Our target is a septum formation-related domain-containing protein from Streptomonospora, possibly just one domain of it. The site spans several strands, the loops around them and a neighbouring helix.

Target sequence: MPSTTLRPYTLRIAAMCAAAAAGLSISGCGALAALQGDDVFQLKVGDCLADELGSGEISEAATVECGQAHFGEVFASVMMDDGSYPGDSQVTTRAEEACTGEFESFIGVPYADSQLDMHMLYPTEQTWNELNDREILCIVYDPAGDTTGSLSGAGR

We start from this 76-residue minibinder: KLFNKNLARFFKESLRYIKEKLKENGEVDIDDFYKIMKKVGGKDIKEYAEFYYDYYKDKGDKEYVKYISKILEKLN

In silico complex, binder last:
């Protein structure tokens, strides 16, 4: 019976994967990513957030592979025009316009009608002036719990 | 960056509530609407209601503005 053949084959595949991948590389990469933190200014469309962000000023956001369970997904990046800081109210207004507009295109239903929710990250006066920050980031998440894969076209 | 977690949720919940109650009852009970929006907005309800009042007033959404103004009246 090929069960003896299947056992060595199965054990060698598992041992090779465990020995080659799991020992140093995976532990090092995971630990290194967690220790380094993820700079919020490095977020890009398509990134998946490991955890929900707190309210207030945000400088870090941890990401994970989108195939893994994640809190949310960056679905849009919208740049504001250069110039003097327009004021908190105008920045917030632009973020609302940008993220709700992009949400419908990305999900397939209007934000108001969706079961999904979103977070908006936008410049402060300090990051505007000191870091030349012009970027609005739009992040979609499911309040029912973490998701896997992309929510593009979810229609819900 | 700055993040206001509940601002966009305030709009979504308020609009959804208004639409649902107009469809179900032909009217919105302002006391019940306020109670729900107070739960959503918490201590920041006035800030959020003022933001969306100004935002949708500038957009010309008279129906939404009508109901948000009722929330603001309860807060004053």

The binder's N-terminal loop lies between the target's E52–I58 loop and its H119–Y122 stretch. Binder helix 1 passes the target's Y111 and A112, and helix 3 rests against the target helix carrying T92, T93 and E96.

However believable they look, all the structures and binding effects here are computed, and none has been measured. Each mutant changes one binder residue and is compared with the parent, the best design up to that point.

## Mutant 1: K1D

We begin with K1D, which gives a predicted loss. The binder's K1 packs against the target's V40, F41, L121 and Y122, and forms salt bridges with D133 and E135. With aspartate, the binder cannot be placed reliably. A short, negative side chain probably suits neither the hydrophobic residues nor the acidic ones.

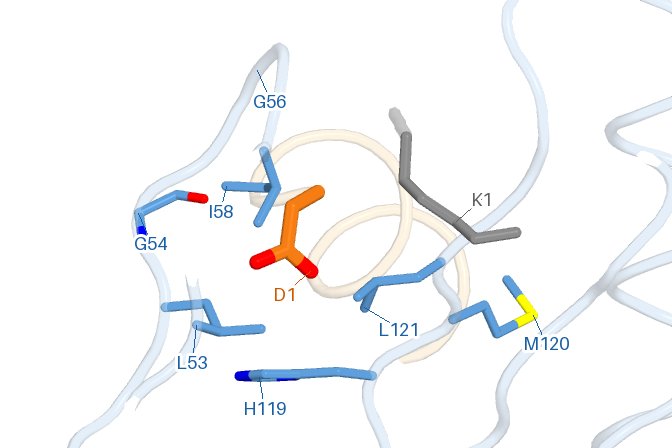
K1D laid onto the parent's pose, with the old side chain gray, the new one orange and target residues, including I58, H119 and L121, blue. Here and below, any dashes link polar atoms that lie close in one sampled model; the text goes by what most predictions agree on, which may be fewer bonds.

## Mutant 2: F51Y

F51Y, in helix 3, comes out as a predicted loss. The parent's phenylalanine rests on the target's T92 and T93, while the mutant has no trustworthy pose. Only a hydroxyl has been added, so this spot may be ill suited to a polar tip.

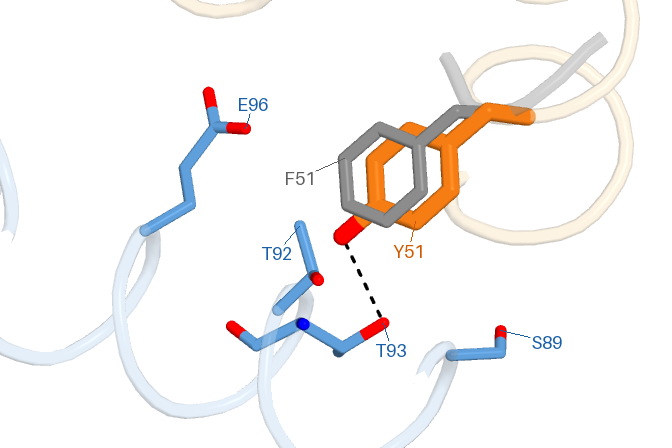
F51Y with target residues S89, T92, T93 and E96.

## Mutant 3: K1R

For K1R, the prediction is a loss. Arginine keeps the charge that lysine offers the target's D133 and E135, yet the binding mode becomes uncertain. Charge alone seems insufficient, and the broad guanidinium group may fit less well than lysine's slim tip.

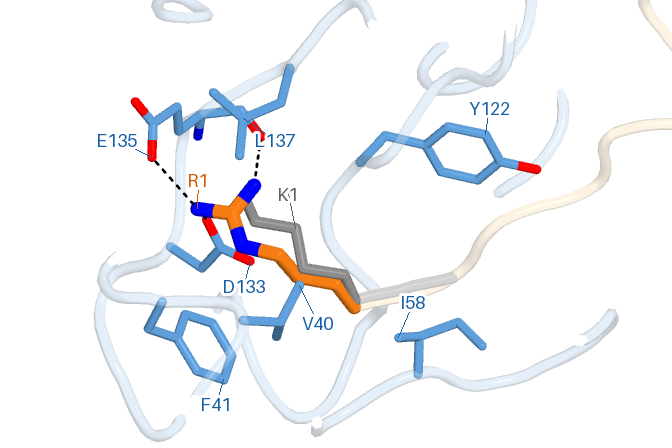
K1R with target residues V40, F41, D133 and E135.

## Mutant 4: A8Y

A8Y brings a predicted loss. This helix 1 alanine packs on the target's Y111 and hydrogen-bonds to it through its own backbone. No convincing pose emerges with tyrosine, plausibly because a large ring prevents such a close approach.

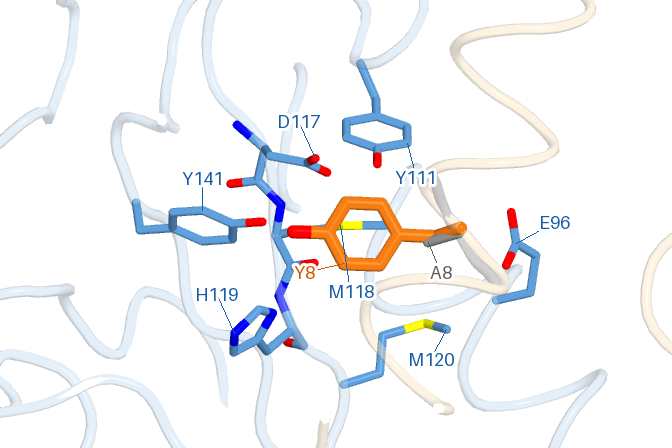
A8Y laid onto the parent's pose, near target residues Y111, M118 and M120.

## Mutant 5: R16S

With R16S, also in helix 1, we get a predicted loss. The arginine only grazes the target's A112 and S114, yet serine leaves the complex poorly defined. Such light contacts do not explain the result.

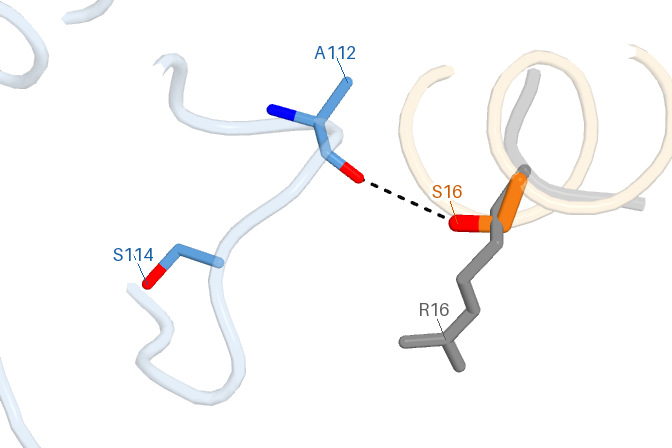
R16S with target residues A112 and S114.

## Mutant 6: L2Y

L2Y, in the N-terminal loop, produces a large predicted gain. Leucine packs on the target's G56 and Y122 and makes a backbone-to-backbone hydrogen bond with Y122. Tyrosine keeps all this and also reaches E57 and T124, while the binder's F3 picks up packing on the target's S55. The ring probably covers this surface more fully. This mutant becomes the parent.

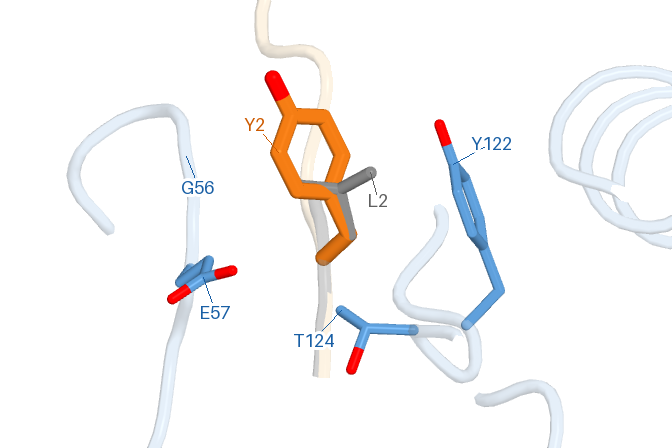
L2Y with target residues G56, E57, Y122 and T124.

## Mutant 7: K5L

K5L leaves predicted binding about unchanged. Leucine gives up the loop lysine's salt bridge with the target's E52 but keeps the packing and backbone hydrogen bond to S55. The binder's F3 trades the target's L53, G54 and S55 for M120, and its L15 packs on A112. The salt bridge appears dispensable here, and we keep the parent.

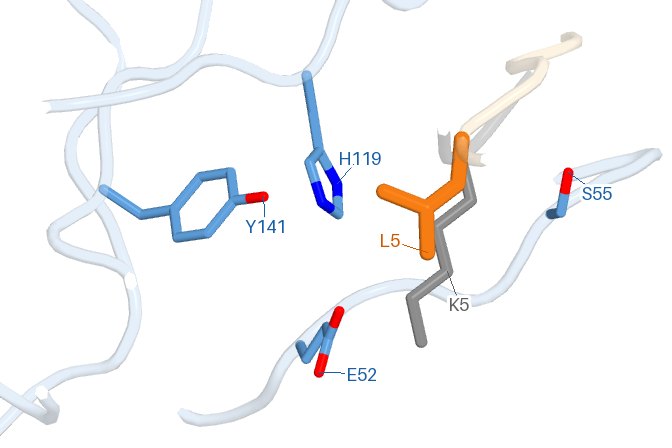
K5L with target residues E52, S55 and H119.

## Mutant 8: Y52M

A large predicted loss follows Y52M. In helix 3, the tyrosine both packs on the target's E96 and hydrogen-bonds to it. Methionine has neither ring nor hydroxyl, and the mutant finds no dependable pose. Either feature, or both, may help seat this helix.

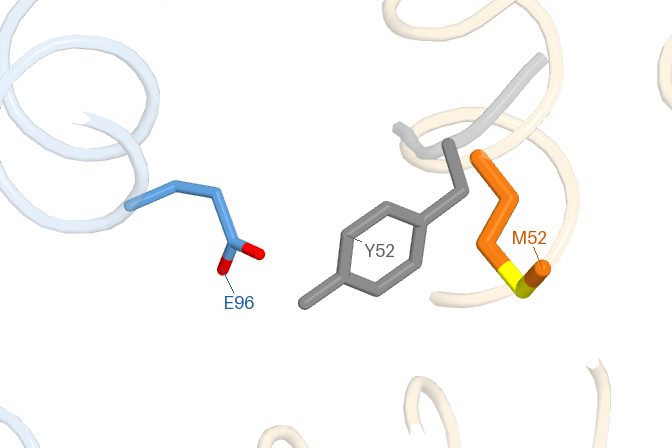
Y52M laid onto the parent's pose, beside target residue E96.

## Mutant 9: F51R

F51R results in a large predicted loss. Phenylalanine packs on the target's T92, T93 and E96, whereas arginine packs on S89 and hydrogen-bonds to S89 and T92. The binder's loop adjusts too, with F3 leaving the target's L53–S55 for M120. Taken with F51Y, this suggests that polar groups are a poor exchange for a plain nonpolar ring here.

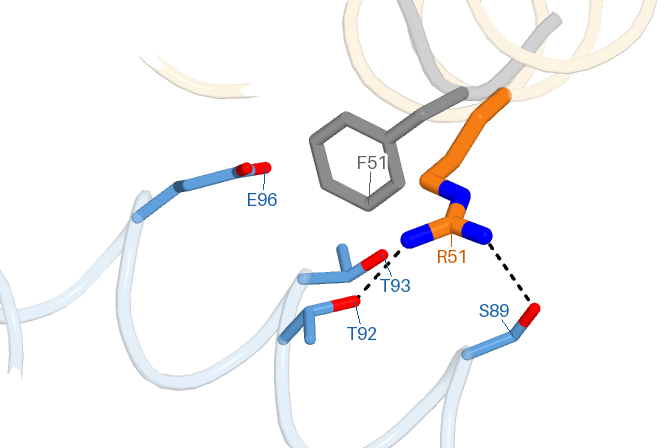
F51R with target residues S89, T92, T93 and E96.

## Mutant 10: F3L

Back in the loop, F3L yields a large predicted gain. Leucine drops the packing on the target's G54 and S55, but still touches L53, H119 and L121 and keeps the backbone hydrogen bonds to S55 and G56.

The binder's K5 now packs on the target's E52 and hydrogen-bonds to H119 and the L53 backbone, though it releases its bond to S55. The binder's K1 also loses its salt bridge to E135, and K12 a hydrogen bond to Y111. The smaller side chain may let the loop settle more comfortably. F3L joins L2Y in the parent.

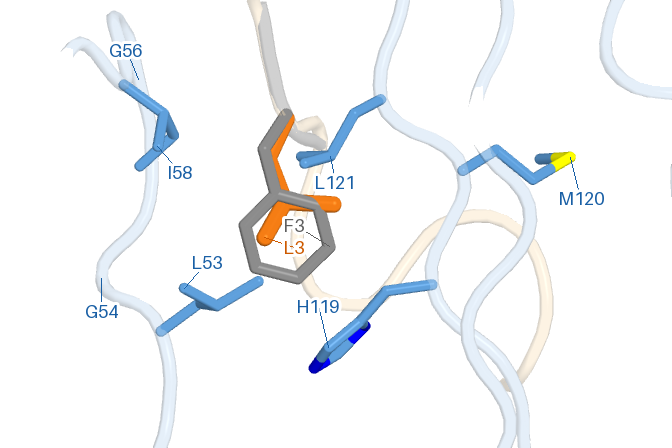
F3L with target residues L53, G56, H119 and L121.

## Mutant 11: K1E

The prediction for K1E is a large loss. Lysine lies among the target's V40, F41, L121, Y122 and L137, with a salt bridge to D133 and a hydrogen bond to the E135 backbone. Glutamate holds no lasting contact, and the binder shifts. Charge repulsion is a likely contributor, though K1R suggests that lysine's shape matters too.

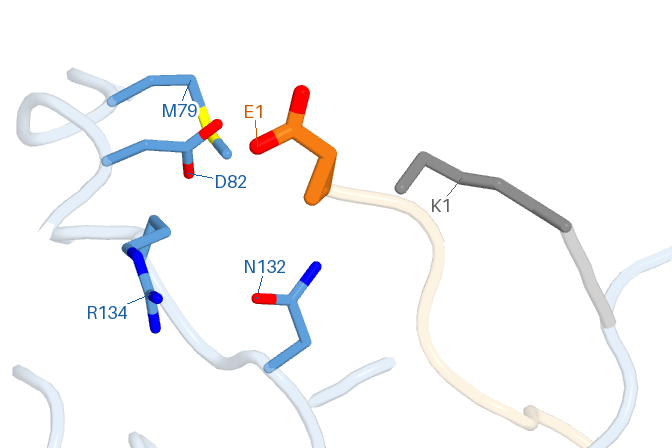
K1E with the old binder laid onto the new pose, near target residues M79, D82, N132 and R134.

## Mutant 12: Y2D

Y2D gives a large predicted loss. Aspartate keeps the backbone bond to the target's Y122 and still packs on Y122 and T124, but no longer reaches G56 or E57. It probably covers too little surface, and its charge may be unwelcome near E57.

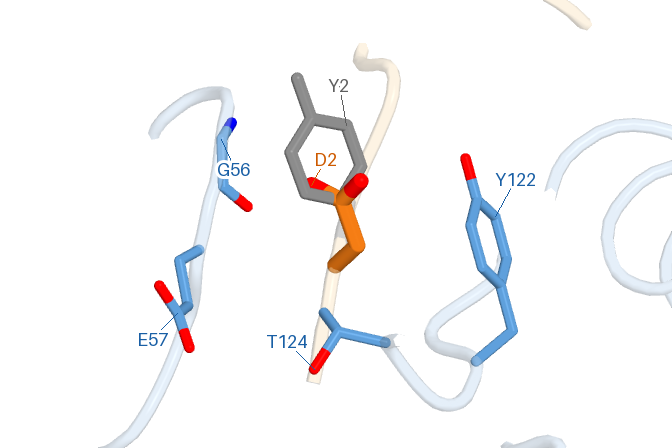
Y2D with target residues G56, E57, Y122 and T124.

## Mutant 13: F11E

In helix 1, F11E registers a predicted gain. Phenylalanine only brushes the target's E96 and A112, and glutamate puts a negative charge close to E96, which would ordinarily be unfavorable. The contacts do not account for this outcome. We carry F11E forward with L2Y and F3L.

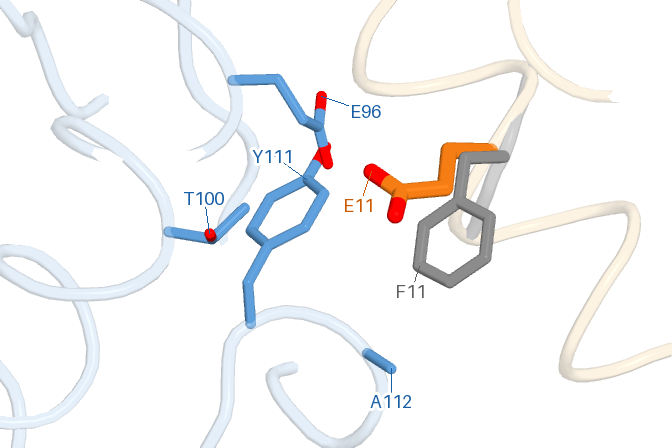
F11E with target residues E96, T100, Y111 and A112.

## Mutant 14: L7F

L7F amounts to a predicted loss. This helix 1 leucine packs on the target's M120, and phenylalanine adds contact with T92. However, the binder's L3, N4 and K5 lose hydrogen bonds to the target's S55, Y122 and L53, respectively. The extra bulk may nudge the loop out of place.

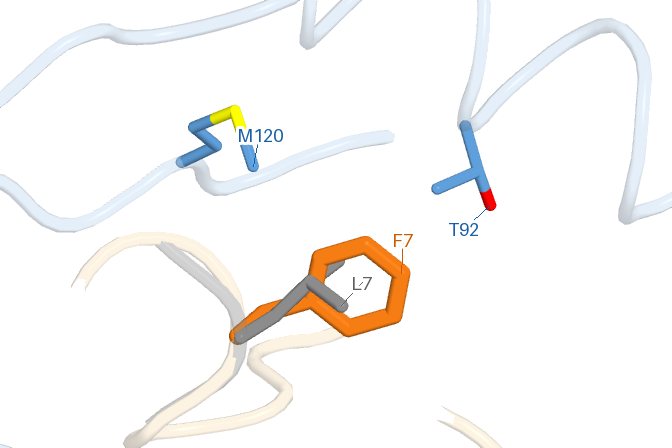
L7F with target residues T92 and M120.

## Mutant 15: Y2F

Y2F makes no real difference to predicted binding. Phenylalanine retains the packing on the target's G56, E57, Y122 and T124, along with the backbone bond. The benefit at this position therefore seems to come from the ring rather than the hydroxyl. The parent keeps tyrosine.

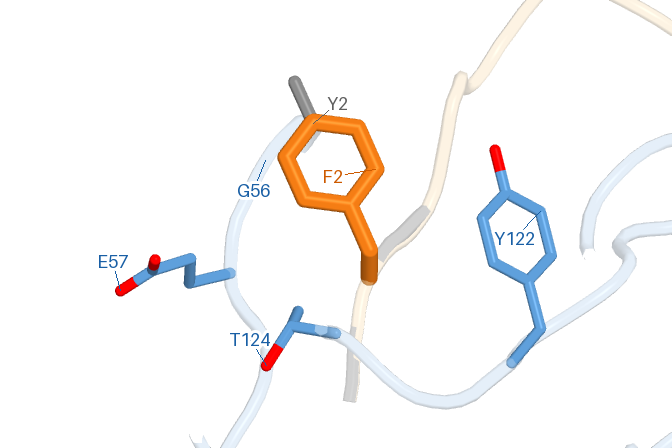
Y2F with target residues G56, E57, Y122 and T124.

## Mutant 16: Y55F

With Y55F, predicted binding holds roughly level. Both rings pack from helix 3 onto the target's T93 and E96, and phenylalanine also touches E97. The tyrosine makes no hydrogen bond to the target, which may be why its hydroxyl can go. The parent stays as it is.

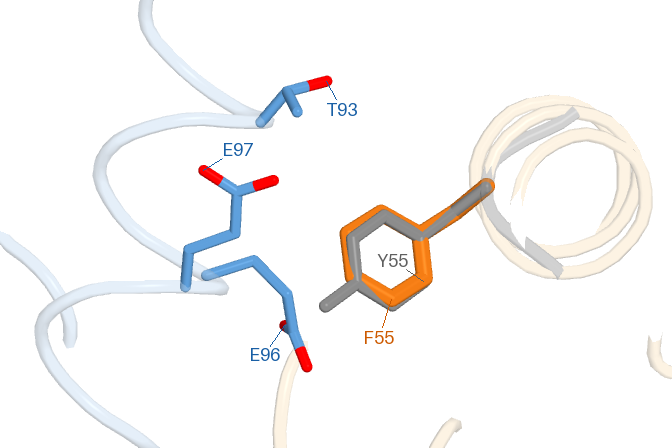
Y55F with target residues T93, E96 and E97.

## Mutant 17: R9E

R9E leads to a predicted loss. In helix 1, arginine forms a salt bridge with the target's D117, and its backbone hydrogen-bonds to Y111. Glutamate merely skims Y111, and the binder's L3 loses its backbone bond to the target's S55. Reversing the charge probably turns attraction to D117 into repulsion.

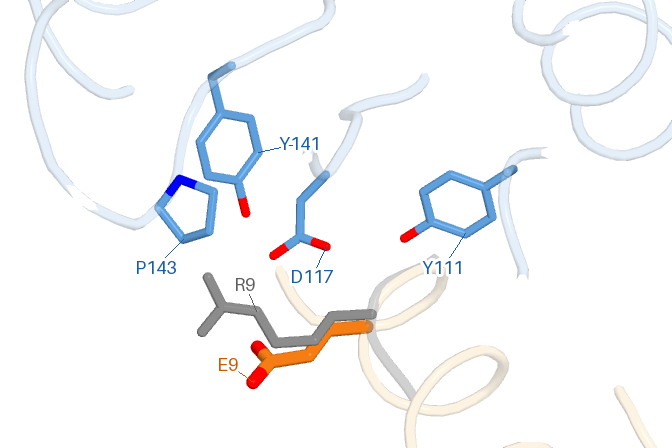
R9E with target residues Y111, D117 and Y141.

## What this target wants

The best design overall is mutant 13, which combines L2Y, F3L and F11E. It has a confidently modelled interface and a large predicted gain over the start.

Final sequence: KYLNKNLARFEKESLRYIKEKLKENGEVDIDDFYKIMKKVGGKDIKEYAEFYYDYYKDKGDKEYVKYISKILEKLN

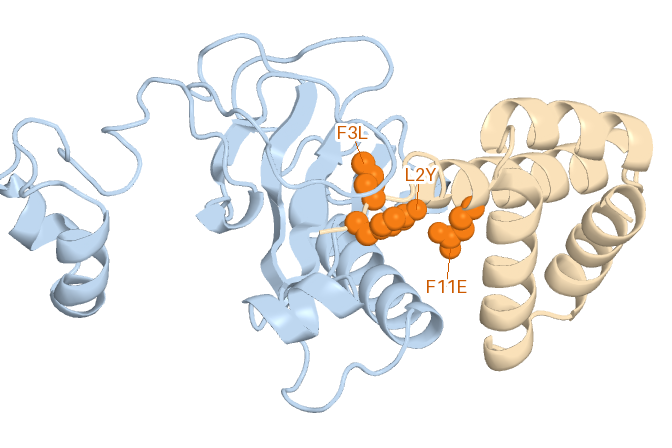
The final complex, with the target pale blue, the binder pale orange and the side chains that differ from the start as orange spheres.

The predictions favor an N-terminal loop whose backbone pairs with the target's G56, I58 and Y122. On the binder, they prefer lysine at position 1, crossing a hydrophobic patch to reach the target's D133, an aromatic ring at 2, and leucine over phenylalanine at 3. Position 5 accepts lysine or leucine.

In helix 1, they favor leucine at 7, a small residue at 8, and arginine at 9 facing the target's D117. Glutamate at 11 and arginine at 16 are preferred for less clear reasons. The binder's K12 also contacts the target but was never varied. In helix 3, they favor phenylalanine at 51, tyrosine at 52 for the target's E96, and either ring at 55.

The changes to avoid, on these predictions, are acidic residues at 1, 2 or 9, arginine at 1, bulky rings at 7 or 8, serine at 16, polar tips at 51 and methionine at 52.